Designing a nanobody against a GntR family transcriptional regulator

The starting design is a 126-residue nanobody (VHH) that sits against a stretch of helix and loop in a GntR family transcriptional regulator from Alphaproteobacteria. Every structure and outcome here is computed, so statements about binding are predictions rather than measurements.

Target sequence: MSTRSLKNAGSDGDAHAWANPITKENLGDRAYLALREALMGGQLKPGEKLRLRPMSKRFGISATPMREAFLRLVSLDALALDARGTAMVPELTRAELIEIRNIRLDLEGRAAAAAAVNAPEAQIDALEAMHAQLSRAFEAGDHAQAIDLNTQFHLHLCRAGGMPILLEIVENLWVRCGPLLSHLYDGGNPFRDVHPHVTVIEGLRARDPDVTQRAICHDIEHGGQGLLRHAKAEAEAGARSAAR

Starting nanobody: QVQLVESGGGLVQAGGSLRLSCAVSGRTSSTYAYGWFRQAPGKEREFVATILGLSGYILYADSVKGRFTISRDTAKNMVFLQMNSLKIEDTALYYCAVKLFSNVGSSSNAEAYNYWGQGTQVTVSS

This is the structural model for those sequences.
Amino acid sequence: MSTRSLKNAGSDGDAHAWANPITKENLGDRAYLALREALMGGQLKPGEKLRLRPMSKRFGISATPMREAFLRLVSLDALALDARGTAMVPELTRAELIEIRNIRLDLEGRAAAAAAVNAPEAQIDALEAMHAQLSRAFEAGDHAQAIDLNTQFHLHLCRAGGMPILLEIVENLWVRCGPLLSHLYDGGNPFRDVHPHVTVIEGLRARDPDVTQRAICHDIEHGGQGLLRHAKAEAEAGARSAAR
Amino acid sequence: QVQLVESGGGLVQAGGSLRLSCAVSGRTSSTYAYGWFRQAPGKEREFVATILGLSGYILYADSVKGRFTISRDTAKNMVFLQMNSLKIEDTALYYCAVKLFSNVGSSSNAEAYNYWGQGTQVTVSS
């Protein structure tokens, strides 16, 4: 549910008389959402610089709303500014990645257990179709699409848990760690046997919250092991940097 | 309808090993999970291990993880529990069970299981 209350001056002595309706197009909001989706889906790589003019041209908007979207993501720590003020995709340290993973285990695991109890069959069908598409993309060598579908599987599973505040928190974590997912398949398929998503779907169908929770947690812990090694190497390089 | 027959129980010294077998017969097309549970005298039935019918995904109780291994032979419709490094606390009547997709609940919860064997006794001595 989006915001519900575009509220109005309502009564005599309204304490919110300062809040007038916004009459301009929300191009900055649209650019922000598009960038957010790209970050979550691994479409942008760690350290990638997002230059104002090329990106404005890509979106077909002027520099002002483009800058607003960049700065909004910077305020959320989803983007950083370099020394020249250019937006860039942050490079997470190993410690940050481990913290995000541990929080994701707690929250995505809770959502998966709730989804096993509550999700309508149609939502389970959608998850199954999404994983089938992921498998086909990976087999075809389209790792960019497989990475995006992996993100969507996790977020859709969280949505099926019926906890919108939890979902918002998880989405923000994915915005921050999503760019590192560009390396998800650098070492090939992280699972030699049945993919944990298959077990998640099996648990959902059987209304088994314990299996569903453990399967998504297994996916998070073991599917991302290569990412930890990559982040560790970058953290060591960053620690030696003289910060100038 | 599903029928389950356990075998392989017995007396073993602490630190020893046993392998339990469960022969599964009847209609199993709707089977979600195969489980091992145990019940010691005066205690409630306790989850030991489960293996899912489709994915082969496995869960263990914390008390047996690293010591016990659940497995299946799908061609022979058999479920096994390899028990190593046995402790006196492992003494119990061990049950094999089947949970269907249609039955609500966790595969680690005995109440979610539809069909049960009669059990096989495991006794661990010092």

Numbering runs sequentially along each chain, without an antibody scheme. The binder's CDR2 gathers around target Glu202 and reaches Thr199, Val211 and Arg214. Tyr32 of CDR1 lies across target Glu202, Ala206 and Asp208, while CDR3 follows the target from Glu202 through the Arg207–Asp208 loop to Asp210. All edits are to the binder, and each mutant is built on and compared with the reference, the best design so far.

1. What do p.Ser106Asn and p.Ser107Asn do, given that both serines hydrogen-bond to target Asp208? The mutant ranks far worse and cannot be placed reliably on the target. Asparagine can donate hydrogen bonds too, but its longer side chain may not fit the same geometry. Neither edit can be blamed alone.

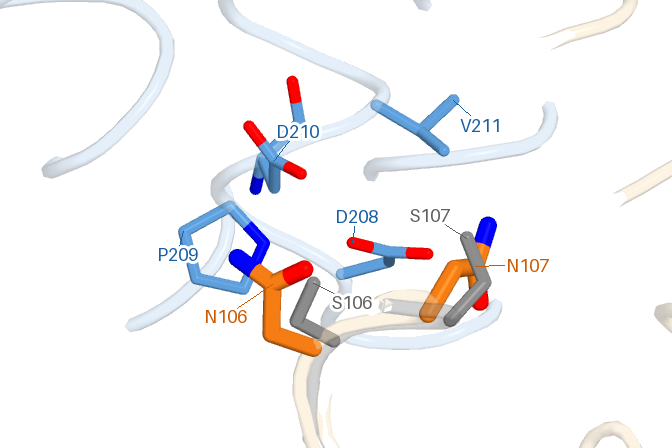
p.Ser106Asn and p.Ser107Asn are overlaid on the reference pose near Asp208 and Asp210, with old side chains gray, new ones orange and target residues blue. Throughout, dashed lines are the polar contacts of just the one model drawn; some don't hold up in repeat predictions, and the text doesn't count them.

2. Binder Leu54 rests against target Glu202 and bonds to it through the backbone, while Gly105 shares a backbone hydrogen bond with target Arg207. How do p.Leu54Gln and p.Gly105Glu fare? They bring a large predicted loss and an uncertain pose. Possibly the close backbone approach needs glycine, or the acidic loop repels glutamate, though the leucine may matter too.

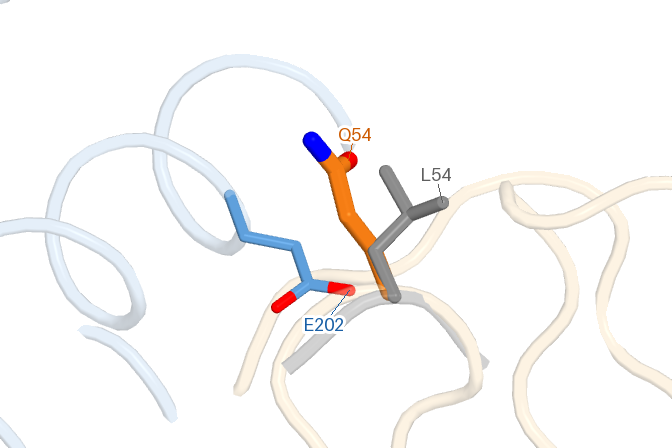
p.Leu54Gln is overlaid on the reference pose beside target Glu202.

3. What about p.Val104Ser with p.Ser106Tyr, where the valine only grazes target Arg207 and the serine bonds to Asp208? This mutant ranks better and becomes the reference. Ser104 brushes target Ala206 and Arg207, and Tyr106 lies against Pro209 and Asp210, although binder Lys99 loses its hydrogen bond to the Ala206 backbone. A ring against proline may help, as may a polar residue at the interface's edge.

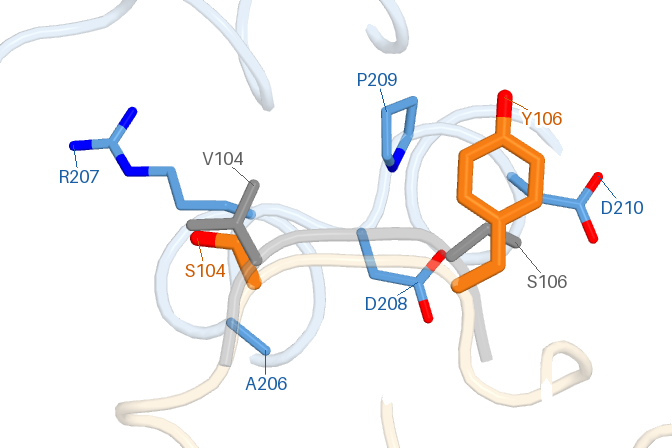
p.Val104Ser and p.Ser106Tyr are shown with target Ala206 through Asp210.

4. Binder Tyr32 covers target Glu202, Ala206 and Asp208, hydrogen-bonding to the last, and Tyr106 touches Pro209 and Asp210. What follows from p.Tyr32Arg with p.Tyr106Phe? The pair underperforms badly in silico, with no dependable placement. Arginine complements the nearby acids in charge but probably cannot reproduce the ring's fit. The missing hydroxyl at 106 could also contribute.

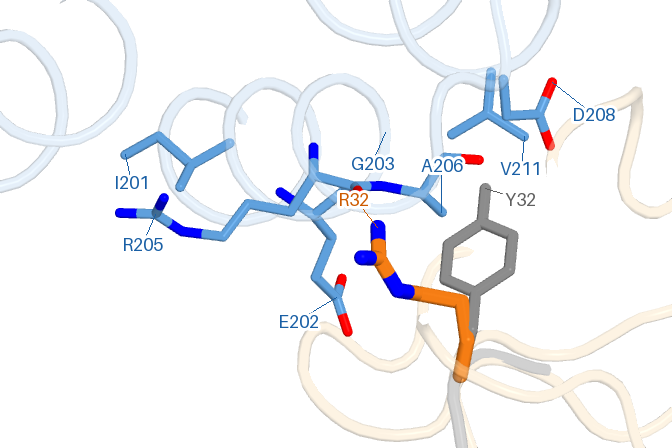
p.Tyr32Arg is overlaid on the reference pose near target Glu202, Ala206 and Asp208.

5. How does p.Tyr32Lys do at the same spot, alongside p.Asn103Lys, whose asparagine just reaches target Ala206? Again the predicted loss is large and the pose unresolved. The shared removal of Tyr32 casts suspicion on that position, though both mutants carry a second edit.

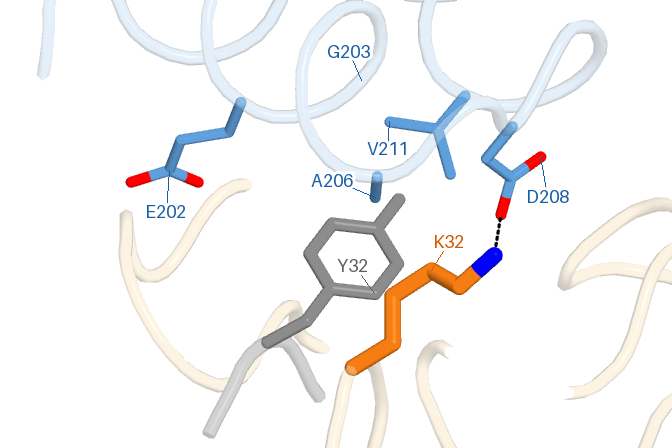
p.Tyr32Lys is shown with target Glu202, Gly203, Ala206, Asp208 and Val211.

6. In the reference, binder Leu52 touches target Glu202, and Ser55 hydrogen-bonds to Thr199 and Glu202. What happens with p.Leu52Val and p.Ser55Arg? The ranking is far worse, and no trustworthy complex emerges. Arginine may be too bulky for the serine's niche, and valine may fall short of the target.

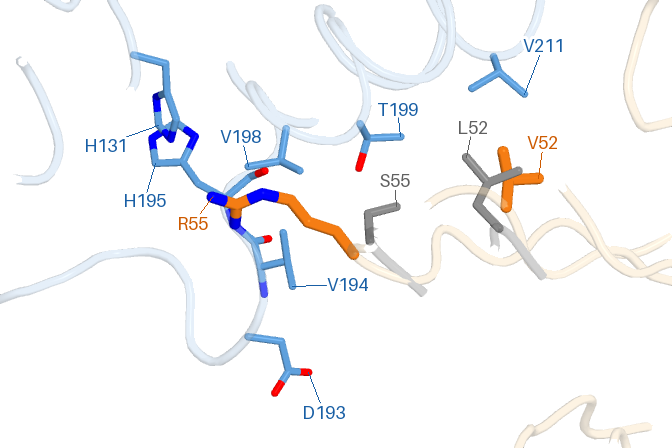
p.Leu52Val and p.Ser55Arg are overlaid on the reference pose near target Val194, Thr199 and Val211.

7. Binder Phe101 spans target Glu202, Arg205 and Ala206. What does p.Phe101Leu do on its own? It produces a large predicted loss. Leu101 still meets Arg205 and Ala206 but no longer reaches Glu202. Hydrophobicity alone seems insufficient, and the ring's breadth is probably what suits this face of the helix.

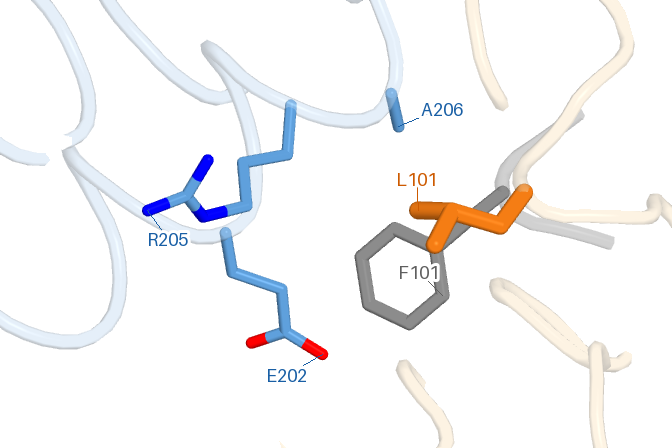
p.Phe101Leu is shown with target Glu202, Arg205 and Ala206.

8. What if p.Ser55Tyr replaces the serine bonded to target Thr199 and Glu202, while p.Leu59Gln replaces a leucine resting on Arg214? The mutant falls far below the reference in silico, its position in doubt. Tyrosine keeps a hydroxyl but holds it much farther out, which may disrupt the bonding. Glutamine may also be a poorer partner for the arginine's hydrocarbon stem.

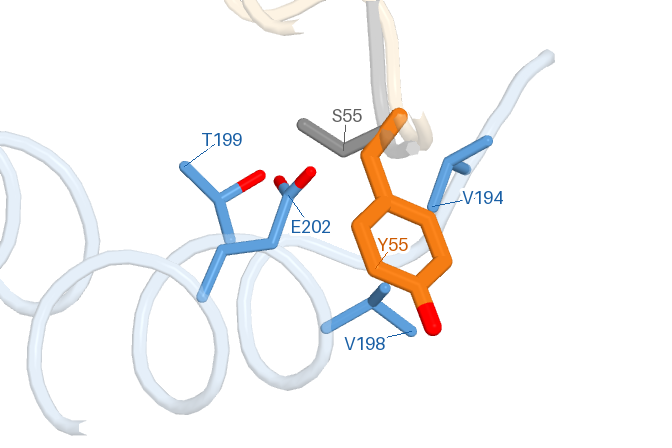
p.Ser55Tyr is overlaid on the reference pose near target Val194, Thr199 and Glu202.

9. Binder Tyr57 leans on target Thr199. Does removing its hydroxyl with p.Tyr57Phe matter? The ranking is essentially unchanged, and the reference stays. Phe57 keeps the Thr199 contact and also meets Arg214, suggesting that the hydroxyl is dispensable.

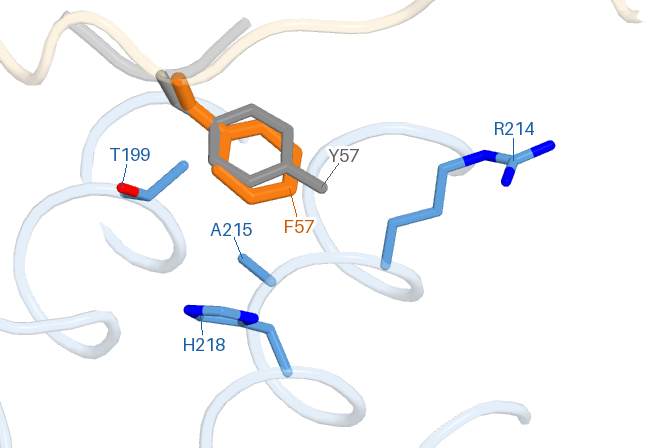
p.Tyr57Phe is shown with target Thr199, Arg214, Ala215 and His218.

10. Binder Ser55 and Phe101 both contact target Glu202, so how do p.Ser55Arg and p.Phe101Lys perform? They rank far worse, leaving the binding mode undetermined. Any attraction to the glutamate apparently fails to make up for losing the small hydrogen-bonding residue, the ring, or both.

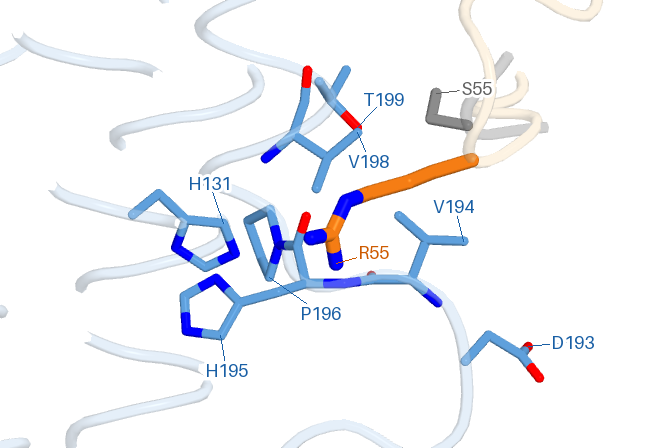
p.Ser55Arg is overlaid on the reference pose near target Val194, His195 and Thr199.

11. Binder Ser108 now makes only glancing contact with target Asp210. What comes of p.Ser108Arg? A predicted gain makes this mutant the reference. Arg108 sits close to target Arg214, a like charge, so the contacts do not explain the result. Attraction to nearby Asp210 is one possibility.

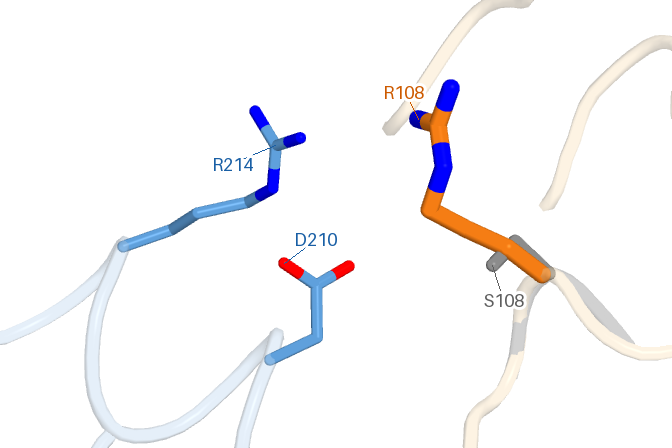
p.Ser108Arg is shown with target Asp210 and Arg214.

12. With binder Leu54 against target Glu202 and Tyr57 against Thr199, what is the effect of p.Leu54His and p.Tyr57Asp? The predicted loss is large, and the mutant finds no convincing position. Both edits make a contact surface more polar, and aspartate also puts negative charge in the neighborhood of Glu202. Either could be responsible.

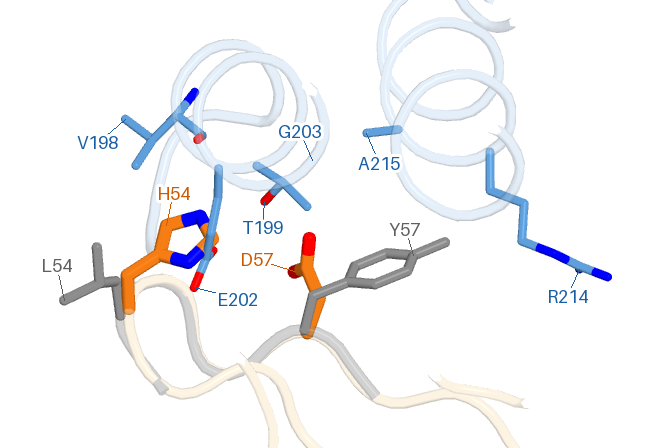
p.Leu54His and p.Tyr57Asp are overlaid on the reference pose near target Thr199, Glu202 and Arg214.

13. What does p.Tyr57Lys alone do in place of the ring on target Thr199? It underperforms severely in silico, with no reliable pose. Since phenylalanine is tolerated, the position probably needs an uncharged ring, and lysine may also be repelled by target Arg214.

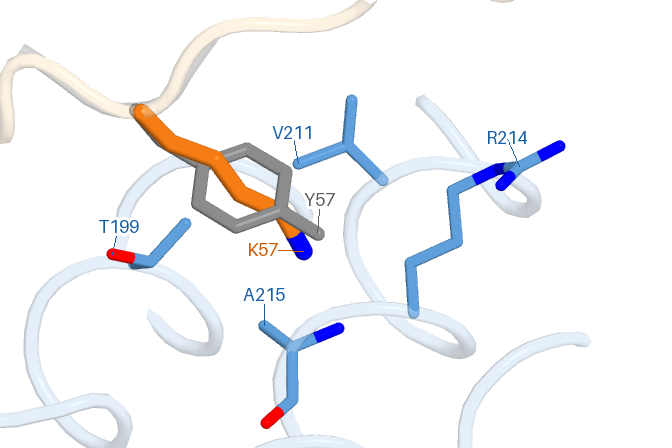
p.Tyr57Lys is overlaid on the reference pose near target Thr199, Val211, Arg214 and Ala215.

14. Binder Tyr57 touches target Thr199, and Tyr106 touches Pro209 and Asp210. How does p.Tyr57Phe combine with p.Tyr106Ser, which restores the original serine? The mutant outperforms the reference in silico and replaces it. Phe57 meets target Thr199, Arg214 and Ala215, while Ser106 hydrogen-bonds to Asp210. Elsewhere, binder Tyr32 reaches Gly203, Leu52 and Leu59 regain Val211, Ser55 loses some packing against Thr199, and Arg108 no longer crowds Arg214. The interface may have settled more snugly. Phe57 was neutral before Arg108 arrived, so neither edit earns sole credit.

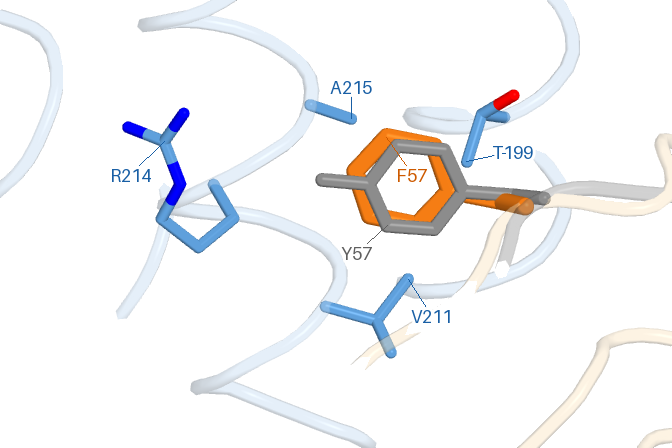
p.Tyr57Phe is shown with target Thr199, Val211, Arg214 and Ala215.

15. Binder Tyr32 now covers target Glu202, Gly203, Ala206 and Asp208, still bonding to Asp208. What does p.Tyr32Asp do? It ranks far worse and cannot be positioned with confidence. Aspartate between two acids is likely repelled, but mutants with positive residues here also fare poorly, so loss of the tyrosine is the simplest shared explanation.

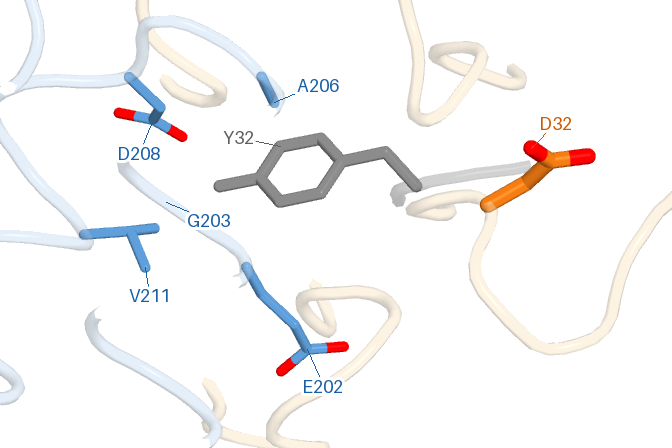
p.Tyr32Asp is overlaid on the reference pose near target Glu202, Ala206 and Asp208.

The best design overall is mutant 14, which carries p.Tyr57Phe, p.Val104Ser and p.Ser108Arg relative to the start. It ranks far better than the starting design and has a confidently predicted interface, in which Ser104 touches target Arg207 and Arg108 touches Asp210.

Final nanobody: QVQLVESGGGLVQAGGSLRLSCAVSGRTSSTYAYGWFRQAPGKEREFVATILGLSGFILYADSVKGRFTISRDTAKNMVFLQMNSLKIEDTALYYCAVKLFSNSGSSRNAEAYNYWGQGTQVTVSS

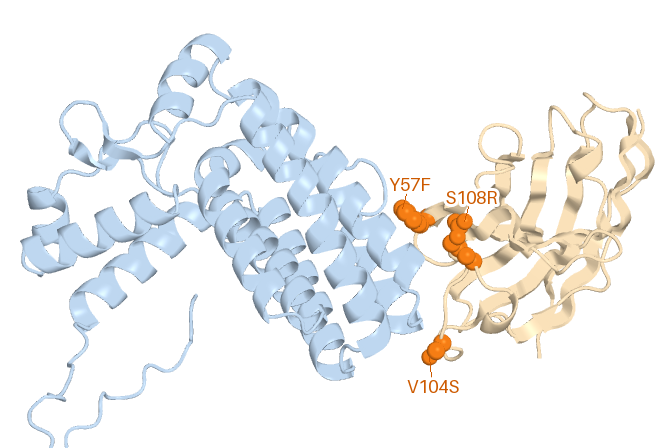
The final complex is shown with the target pale blue, the binder pale orange and side chains that differ from the start as orange spheres.

What does this target want from a binder? The predictions favor aromatic rings over its helical surface: Tyr32 across Glu202 to Asp208, Phe101 over Glu202, Arg205 and Ala206, and phenylalanine or tyrosine at 57 against Thr199. These positions have the clearest evidence, from single edits.

Paired edits more tentatively favor keeping binder leucines 52, 54 and 59 against target Glu202, Val211 and Arg214, along with small residues for close hydrogen bonds: Ser55 to Thr199 and Glu202, Gly105 to the Arg207 backbone, and Ser107 to Asp208. Binder Lys99 also bonds to the Ala206 backbone in the final model, though it is never varied. The CDR3 edge allows more freedom, accepting serine at 104, serine or tyrosine at 106, and arginine at 108.

The predictions argue against shrinking the rings, trading them for charges, or enlarging Ser55. Although the site is rich in acids, added positive charge is favored only at peripheral position 108.